# Redesigning a nanobody against the ketoisomerase QdtA

The target is a sugar 3,4-ketoisomerase QdtA cupin domain-containing protein from an unclassified Nonlabens, possibly just one domain of it.

Target sequence: MIKPRLINGGIARDHRGSITFNNDLDLTAVKRMYCVHNENTDLRRGWQGHRIEQRWFTAIQGSFKVDLVHLDSFDVKMDYHSSFVLTGDISQTLWIPAGYVSCIKANTLENKLLIFADYKMGEIEDEYRFDLGHFNLF

Starting nanobody: QVQLQESGGGLVQAGGSLRLSCAASGNDISDFPFGWYRQAPGKEREFVAGIGFEGIKYADSVKGRFTISRDNAKNTVYLQMNSLKPEDTAVYYCAARDIKLGTDYWGQGTQVTVSS

Structure prediction before any mutation:
Amino acid sequence: MIKPRLINGGIARDHRGSITFNNDLDLTAVKRMYCVHNENTDLRRGWQGHRIEQRWFTAIQGSFKVDLVHLDSFDVKMDYHSSFVLTGDISQTLWIPAGYVSCIKANTLENKLLIFADYKMGEIEDEYRFDLGHFNLF
Amino acid sequence: QVQLQESGGGLVQAGGSLRLSCAASGNDISDFPFGWYRQAPGKEREFVAGIGFEGIKYADSVKGRFTISRDNAKNTVYLQMNSLKPEDTAVYYCAARDIKLGTDYWGQGTQVTVSS
């Protein structure tokens, strides 16, 4: 089972400000980029995901909770449910393999989540959605 | 819509074998994720075996004894259960997921009883 994981980078600081970087993040496969903003901290975006496409999530402002469930999972006791908190205060990117659906919730009113994906929009039919209550996690 | 029907349960002595079937009707399930689950009296339902996009998986308690397989021509999934133990006594359920609709289907269950 391929599992989601955090890819950690760093922050260099001096009198001019900071540079947030992630030298372990390989962008070779990336074909698409977009940014999510949630209007409030109660809003959830999900469940949405892909059988073939993989994604990379980086909080560039504020904080997000990201819940992931594998598409092969029917029961929470054996489900590949993972939960991550992403923050723009540190350099971290959540790598999401193929086969996962995600649910995204902002923890802060000012928030931006940068998302990379390895397929162009419309290149394949690979978008799958479940109602927020489907997995009985919220 | 998909309907799932389990069959092949029954009473068997420890060390024996059974083959469970889960037949689907109403739609083709050949590319659906699929799972066998079981529930013993007084216990929570637990995973037994599954077929999905990442391949075949087994619970640790059944590895080497149980084999899951799929026959797409018959729209049916099987669970071959060998070297059965009294601990395997449960109602066995099958489940399938239509990921395009975001819908899960469950069968009604079949009883497996393994006597000492």
């Amino acid at each position: 089972m391929i599992k989601p994981r955090l890819i950690n980078g760093g922050i260099a600081r001096d009198h001019r400000g900071s540079i947030t970087f992630n030298n372990d993040l390989d962008l070779t496969a990336v074909k698409r980029m977009y940014c999510v903003h949630n209007e409030n901290t109660d809003l959830r975006r999900g469940w949405q995901g892909h059988r073939i496409e993989q994604r990379w999530f980086t909080a560039i402002q504020g904080s997000f909770k990201v819940d992931l469930v594998h598409l092969d999972s029917f029961d929470v006791k054996m489900d590949y449910h993972s939960s991550f908190v992403l923050t723009g205060d540190i350099s971290q990117t959540l790598w999401i393999p193929a086969g996962y659906v995600s649910c995204i919730k902002a923890n802060t009113l000012e928030n931006k989540l940068l998302i990379f994906a390895d397929y162009k929009m419309g290149e394949i039919e690979d978008e799958y959605r479940f109602d927020l209550g489907h997995f009985n996690l919220f | 819509q998909v309907q799932l029907q389990e069959s092949g349960g029954g009473l068997v002595q420890a060390g024996g074998s059974l083959r469970l079937s889960c037949a689907a009707s109403g739609n083709d399930i050949s590319d659906f994720p699929f799972g066998w689950y079981r529930q013993a009296p007084g216990k929570e339902r637990e995973f037994v075996a599954g077929i999905g996009f990442e391949g075949i998986k087994y619970a640790d308690s059944v590895k080497g004894r149980f084999t899951i397989s799929r026959d797409n021509a018959k729209n049916t999934v099987y669970l071959q259960m060998n070297s059965l133990k009294p601990e395997d006594t449960a109602v066995y359920y099958c489940a399938a997921r239509d990921i395009k609709l975001g819908t899960d289907y469950w069968g009604q269950g079949t009883q497996v009883t393994v006597s000492s």

Both chains are numbered sequentially, without an antibody numbering scheme. All structures and binding effects here are computed predictions, with no laboratory measurements behind them.

The site centers on the target's L71–D75 loop, with R51, H70, Y80, Y128, F130 and H134 around it. Nanobody residues P33, Y37, A95, R97, D104 and W106 surround target F74, while framework residue R45 forms a salt bridge with target D75. Each design mutates the nanobody's best version so far, the working design, and is compared with it.

## F53I and E54S

Q: What happens with two smaller side chains in CDR2?

A: F53I with E54S scores above the start and becomes the working design. I53 still touches target R51 and trades packing against D72 for L71, plausibly a good partner for an aliphatic group. S54 loses a hydrogen bond to target I2 but keeps the one to H70. Both positions retain backbone bonds to target D72, and neither mutation can take sole credit.

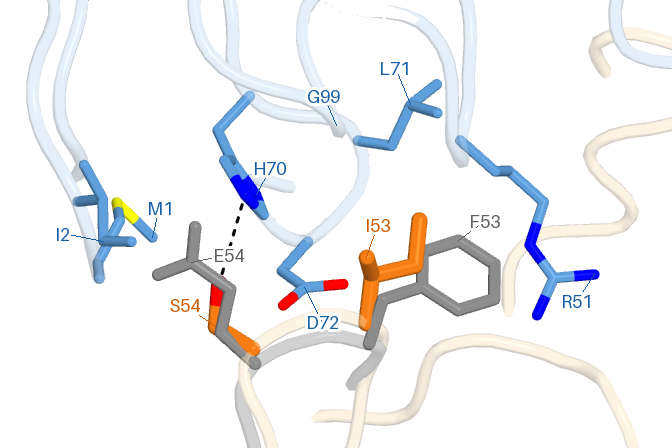
F53I and E54S near target M1, R51, H70, L71 and D72, with old side chains gray, new ones orange and target residues blue. The close-ups each come from a single predicted structure, whose polar contacts are dashed; the text goes by what most predictions agree on, which may be fewer bonds.

## S54L and I99Q

Q: How does a greasier CDR2 combine with a more polar CDR3?

A: S54L with I99Q is a far poorer predicted binder, with no reliable docking position. Leucine lacks the hydroxyl that can bond to target H70, and glutamine brings an amide to where I99 meets target R51, L71 and Y128. Either could be responsible.

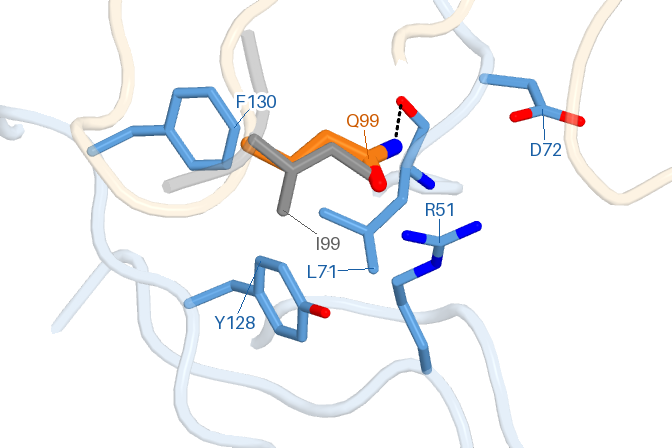
I99Q beside target R51, L71, Y128 and F130.

## I99L and K100R

Q: What do two conservative CDR3 swaps do?

A: I99L with K100R scores above the working design and replaces it. L99 keeps the same target neighbors, R51, L71 and Y128. Where K100 only grazes target Y128, R100 rests against it, perhaps because a flat guanidinium group suits an aromatic ring. The two mutations share the result.

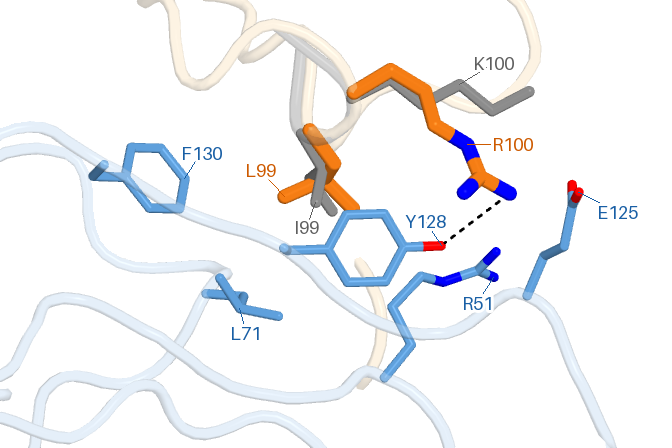
I99L and K100R with target R51, L71, E125 and Y128.

## I53W and R100K

Q: How does tryptophan in CDR2 fare alongside a return to lysine in CDR3?

A: I53W with R100K scores far below the working design. W53 reaches target H70 and G99 but leaves L71, while K100 still touches Y128. The S54 bond to target H70 and the R45 salt bridge disappear, although E44 gains a bridge to target K77. The large ring may be shifting the fit.

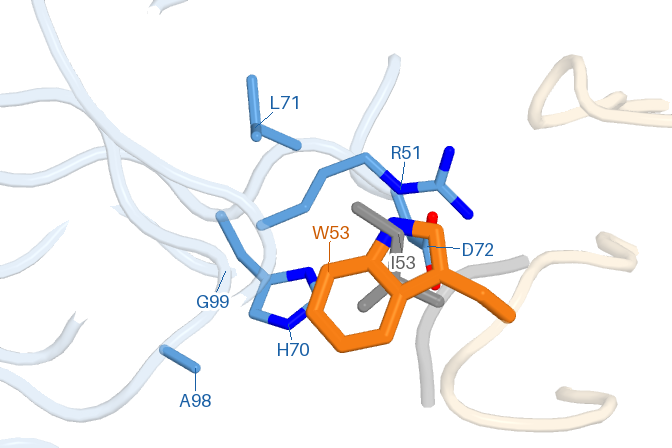
I53W among target R51, H70, L71, D72 and G99.

## G102A

Q: What does one added methyl group do in CDR3?

A: G102A is a better predicted binder and is carried forward. Glycine only skims target R129, F130 and H134, whereas alanine settles against the F130 ring. R100 gains a hydrogen bond to the target E125 backbone and I53 reaches target G99, while D104 loses its packing against H134. Alanine may both fill a small gap and steady the loop.

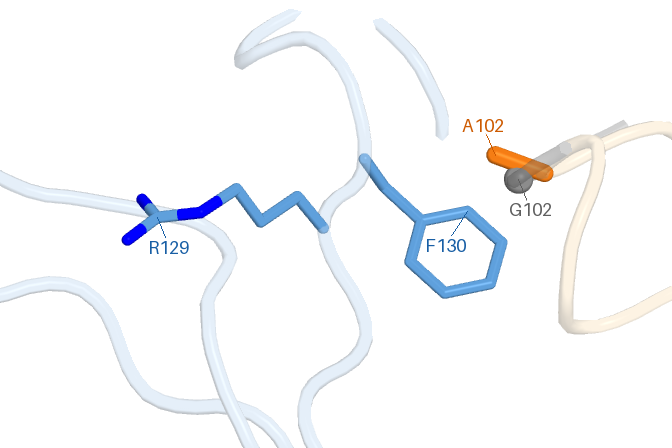
G102A next to target R129 and F130.

## S54T and L99F

Q: What about a little more bulk in both CDR2 and CDR3?

A: S54T with L99F scores far below the working design, and the complex cannot be modelled with confidence. Threonine adds a methyl near target M1 and H70, and phenylalanine puts a ring where leucine meets target L71 and Y128. Crowding at either spot is plausible.

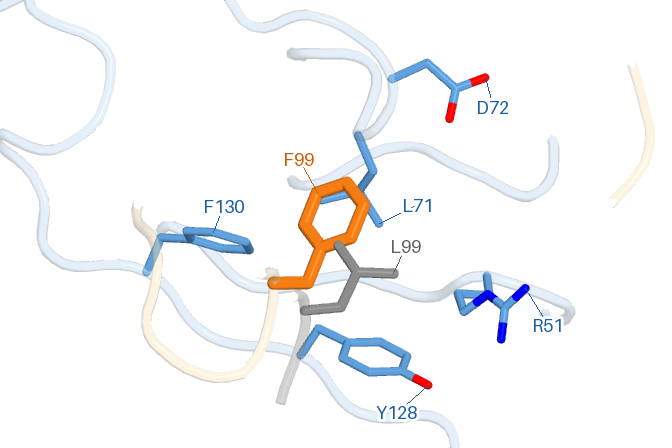
L99F overlaid on the earlier design's pose, near target R51, L71 and Y128.

## R100Y

Q: How does tyrosine compare with arginine at position 100?

A: R100Y is a far poorer predicted binder. Arginine lies against target Y128 and hydrogen-bonds to both it and the E125 backbone, while tyrosine holds no lasting contact. The R45 salt bridge also goes. Arginine's reach and multiple hydrogen-bond donors seem to matter.

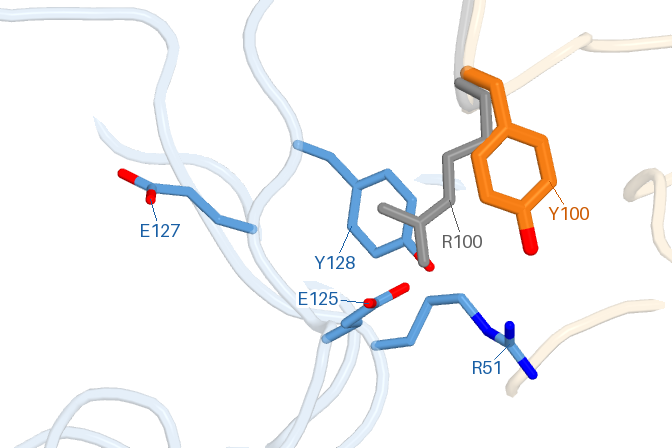
R100Y with target E125, E127 and Y128.

## G52A and I53L

Q: What follows from an added methyl and a shifted branch in CDR2?

A: G52A with I53L scores far below the working design. A52 presses on target D72, which glycine only brushes, but L53 loses the backbone bond to D72 and the contacts with L71 and G99. The S54–H70 and R45–D75 links to the target also break. The methyl may push CDR2 out of place, though it is not tested alone.

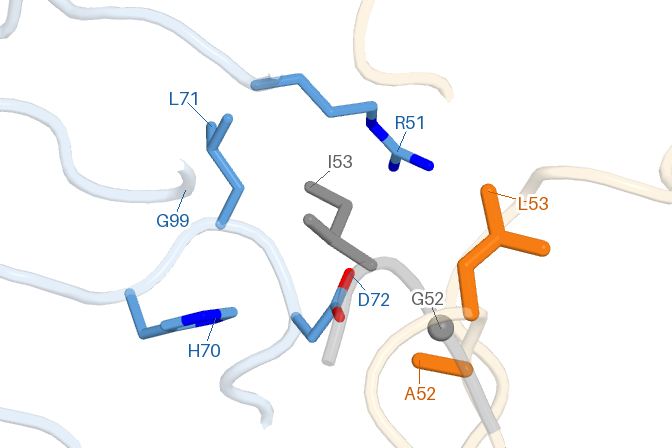
G52A and I53L beside target R51, H70, L71 and D72.

## I53L and R100K

Q: And if leucine at 53 is paired with lysine at 100?

A: I53L with R100K scores below the working design. L53 keeps target R51, L71 and the backbone bond to D72, losing only G99. K100 gives up both of arginine's hydrogen bonds and scarcely reaches target Y128. That looks like the larger loss, but the mutations are not separated.

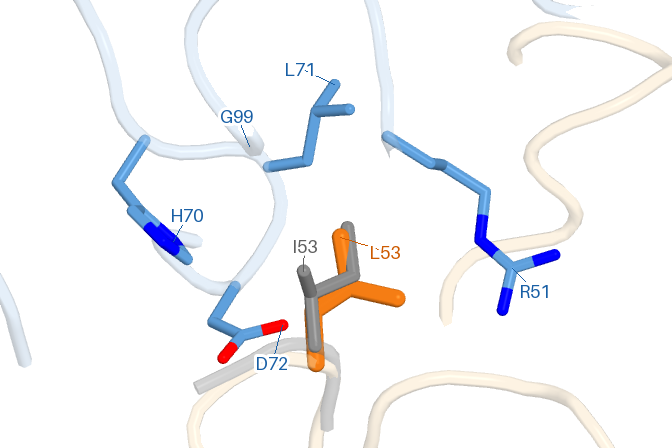
I53L near target R51, L71, D72 and G99.

## I53W and L99P

Q: What do tryptophan in CDR2 and proline in CDR3 do together?

A: I53W with L99P is a far poorer predicted binder, with no trustworthy placement. Both original side chains touch target R51 and L71. Tryptophan may crowd that patch, while proline shortens the reach and constrains the backbone.

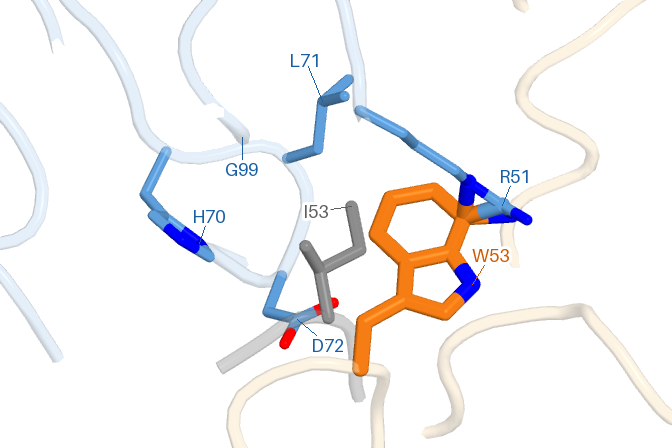
I53W with target R51, H70, L71 and D72.

## K57I and D104I

Q: What if two charged residues become isoleucine?

A: K57I with D104I scores far below the working design. In CDR2, I57 keeps target Y80 and adds F74. In CDR3, I104 loses aspartate's contact with target F74 and its hydrogen bond to H134. The R45 salt bridge goes too, as do the contacts of A95 with target F74 and R97 with F130. This pattern points toward position 104 without proving it.

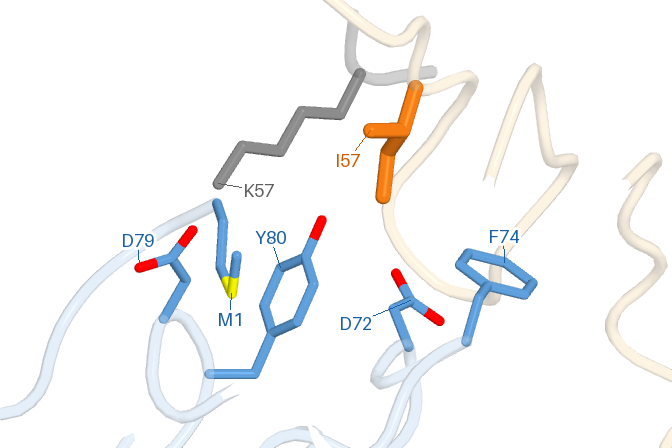
K57I near target F74 and Y80.

## D31K

Q: What does a charge reversal in CDR1 do?

A: D31K is a far poorer predicted binder, and its docking is uncertain. D31 makes only glancing contact with target R51, so contacts explain little. Lysine might turn a longer-range attraction into repulsion.

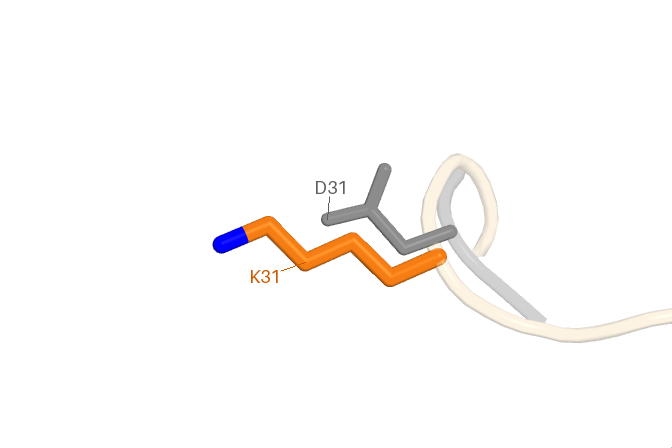
D31K overlaid on the earlier design's pose, with no target residue close enough to draw.

## R97Y

Q: How does an aromatic ring fare at CDR3 position 97?

A: R97Y scores far below the working design and yields no dependable complex. R97 hydrogen-bonds to the target backbone at L71 and S73 while lying against F74 and F130. Tyrosine's single hydroxyl probably cannot reproduce that network.

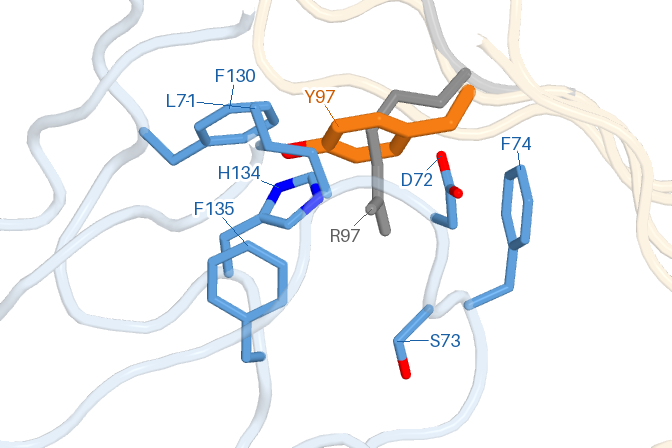
R97Y overlaid on the earlier design's pose, among target L71, S73, F74 and F130.

## F34Y and G35S

Q: What happens when CDR1 gains two hydroxyls?

A: F34Y with G35S is a far poorer predicted binder, with no convincing binding position. Both original residues only skirt target F74. The additions might disturb the nanobody's own packing or crowd that ring, but the contacts do not settle it.

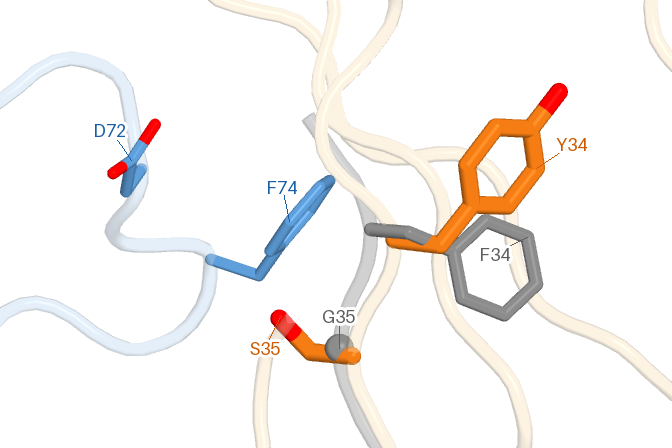
F34Y and G35S overlaid on the earlier design's pose, near target D72 and F74.

## I53F and R100K

Q: What comes of restoring the starting residues at 53 and 100?

A: I53F with R100K scores far below the working design. F53 touches target R51, A98 and G99 but leaves L71, and K100 again loses both hydrogen bonds. Since I53L with the same lysine costs less, position 53 appears to prefer an aliphatic side chain.

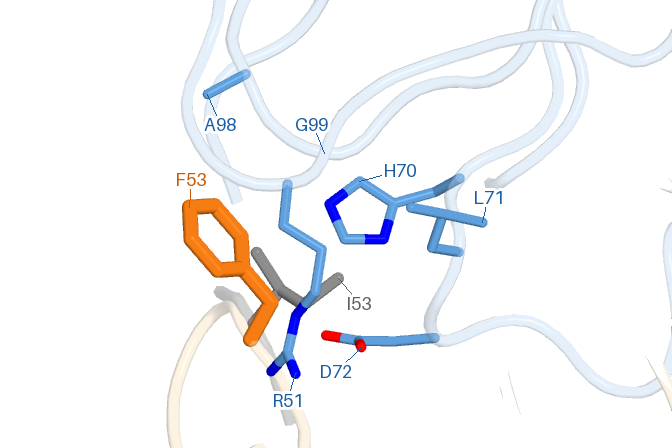
I53F among target R51, L71, A98 and G99.

## D104L

Q: What does leucine alone do at CDR3 position 104?

A: D104L is a far poorer predicted binder that cannot be docked confidently. Leucine cannot make aspartate's hydrogen bond to target H134. Together with the D104I design, this suggests the position needs a polar group.

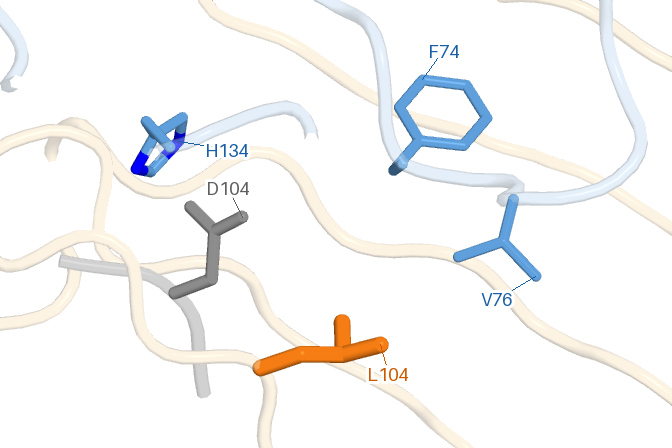
D104L beside target F74, V76 and H134.

## What this target wants

The best design carries F53I, E54S, I99L, K100R and G102A. It scores far above the start, and its interface is predicted with confidence.

Final nanobody: QVQLQESGGGLVQAGGSLRLSCAASGNDISDFPFGWYRQAPGKEREFVAGIGISGIKYADSVKGRFTISRDNAKNTVYLQMNSLKPEDTAVYYCAARDLRLATDYWGQGTQVTVSS

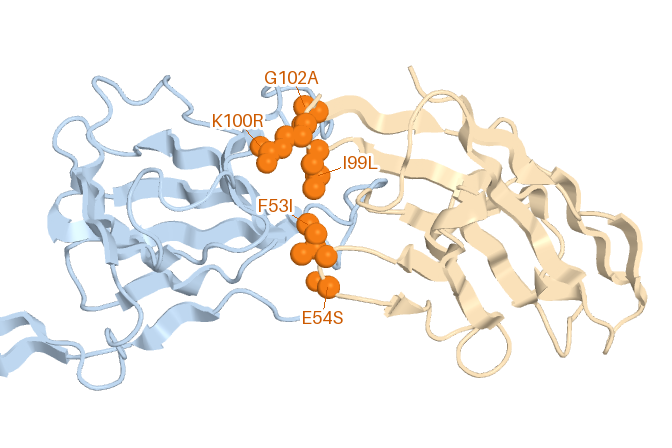
The final complex, with the target pale blue, the nanobody pale orange and side chains that differ from the start as orange spheres.

The predictions favor keeping the pocket around target F74, formed by nanobody P33, Y37, A95, R97, D104 and W106, along with the R45 salt bridge to target D75. They favor precise polar partners: arginine at 97 for the target's L71 and S73 backbone, arginine at 100 for E125 and Y128, and aspartate at 104 for H134. Alanine at 102 suits target F130. On evidence from paired mutations, they also favor isoleucine at 53 and leucine at 99 against target R51 and L71, and a small serine at 54 beside H70.

The predictions disfavor tyrosine at 97 or 100, a hydrophobic residue at 104 and lysine at 31. More tentatively, they argue against aromatic rings at 53, lysine at 100, extra bulk at 34, 35, 52 or 54, and glutamine, phenylalanine or proline at 99.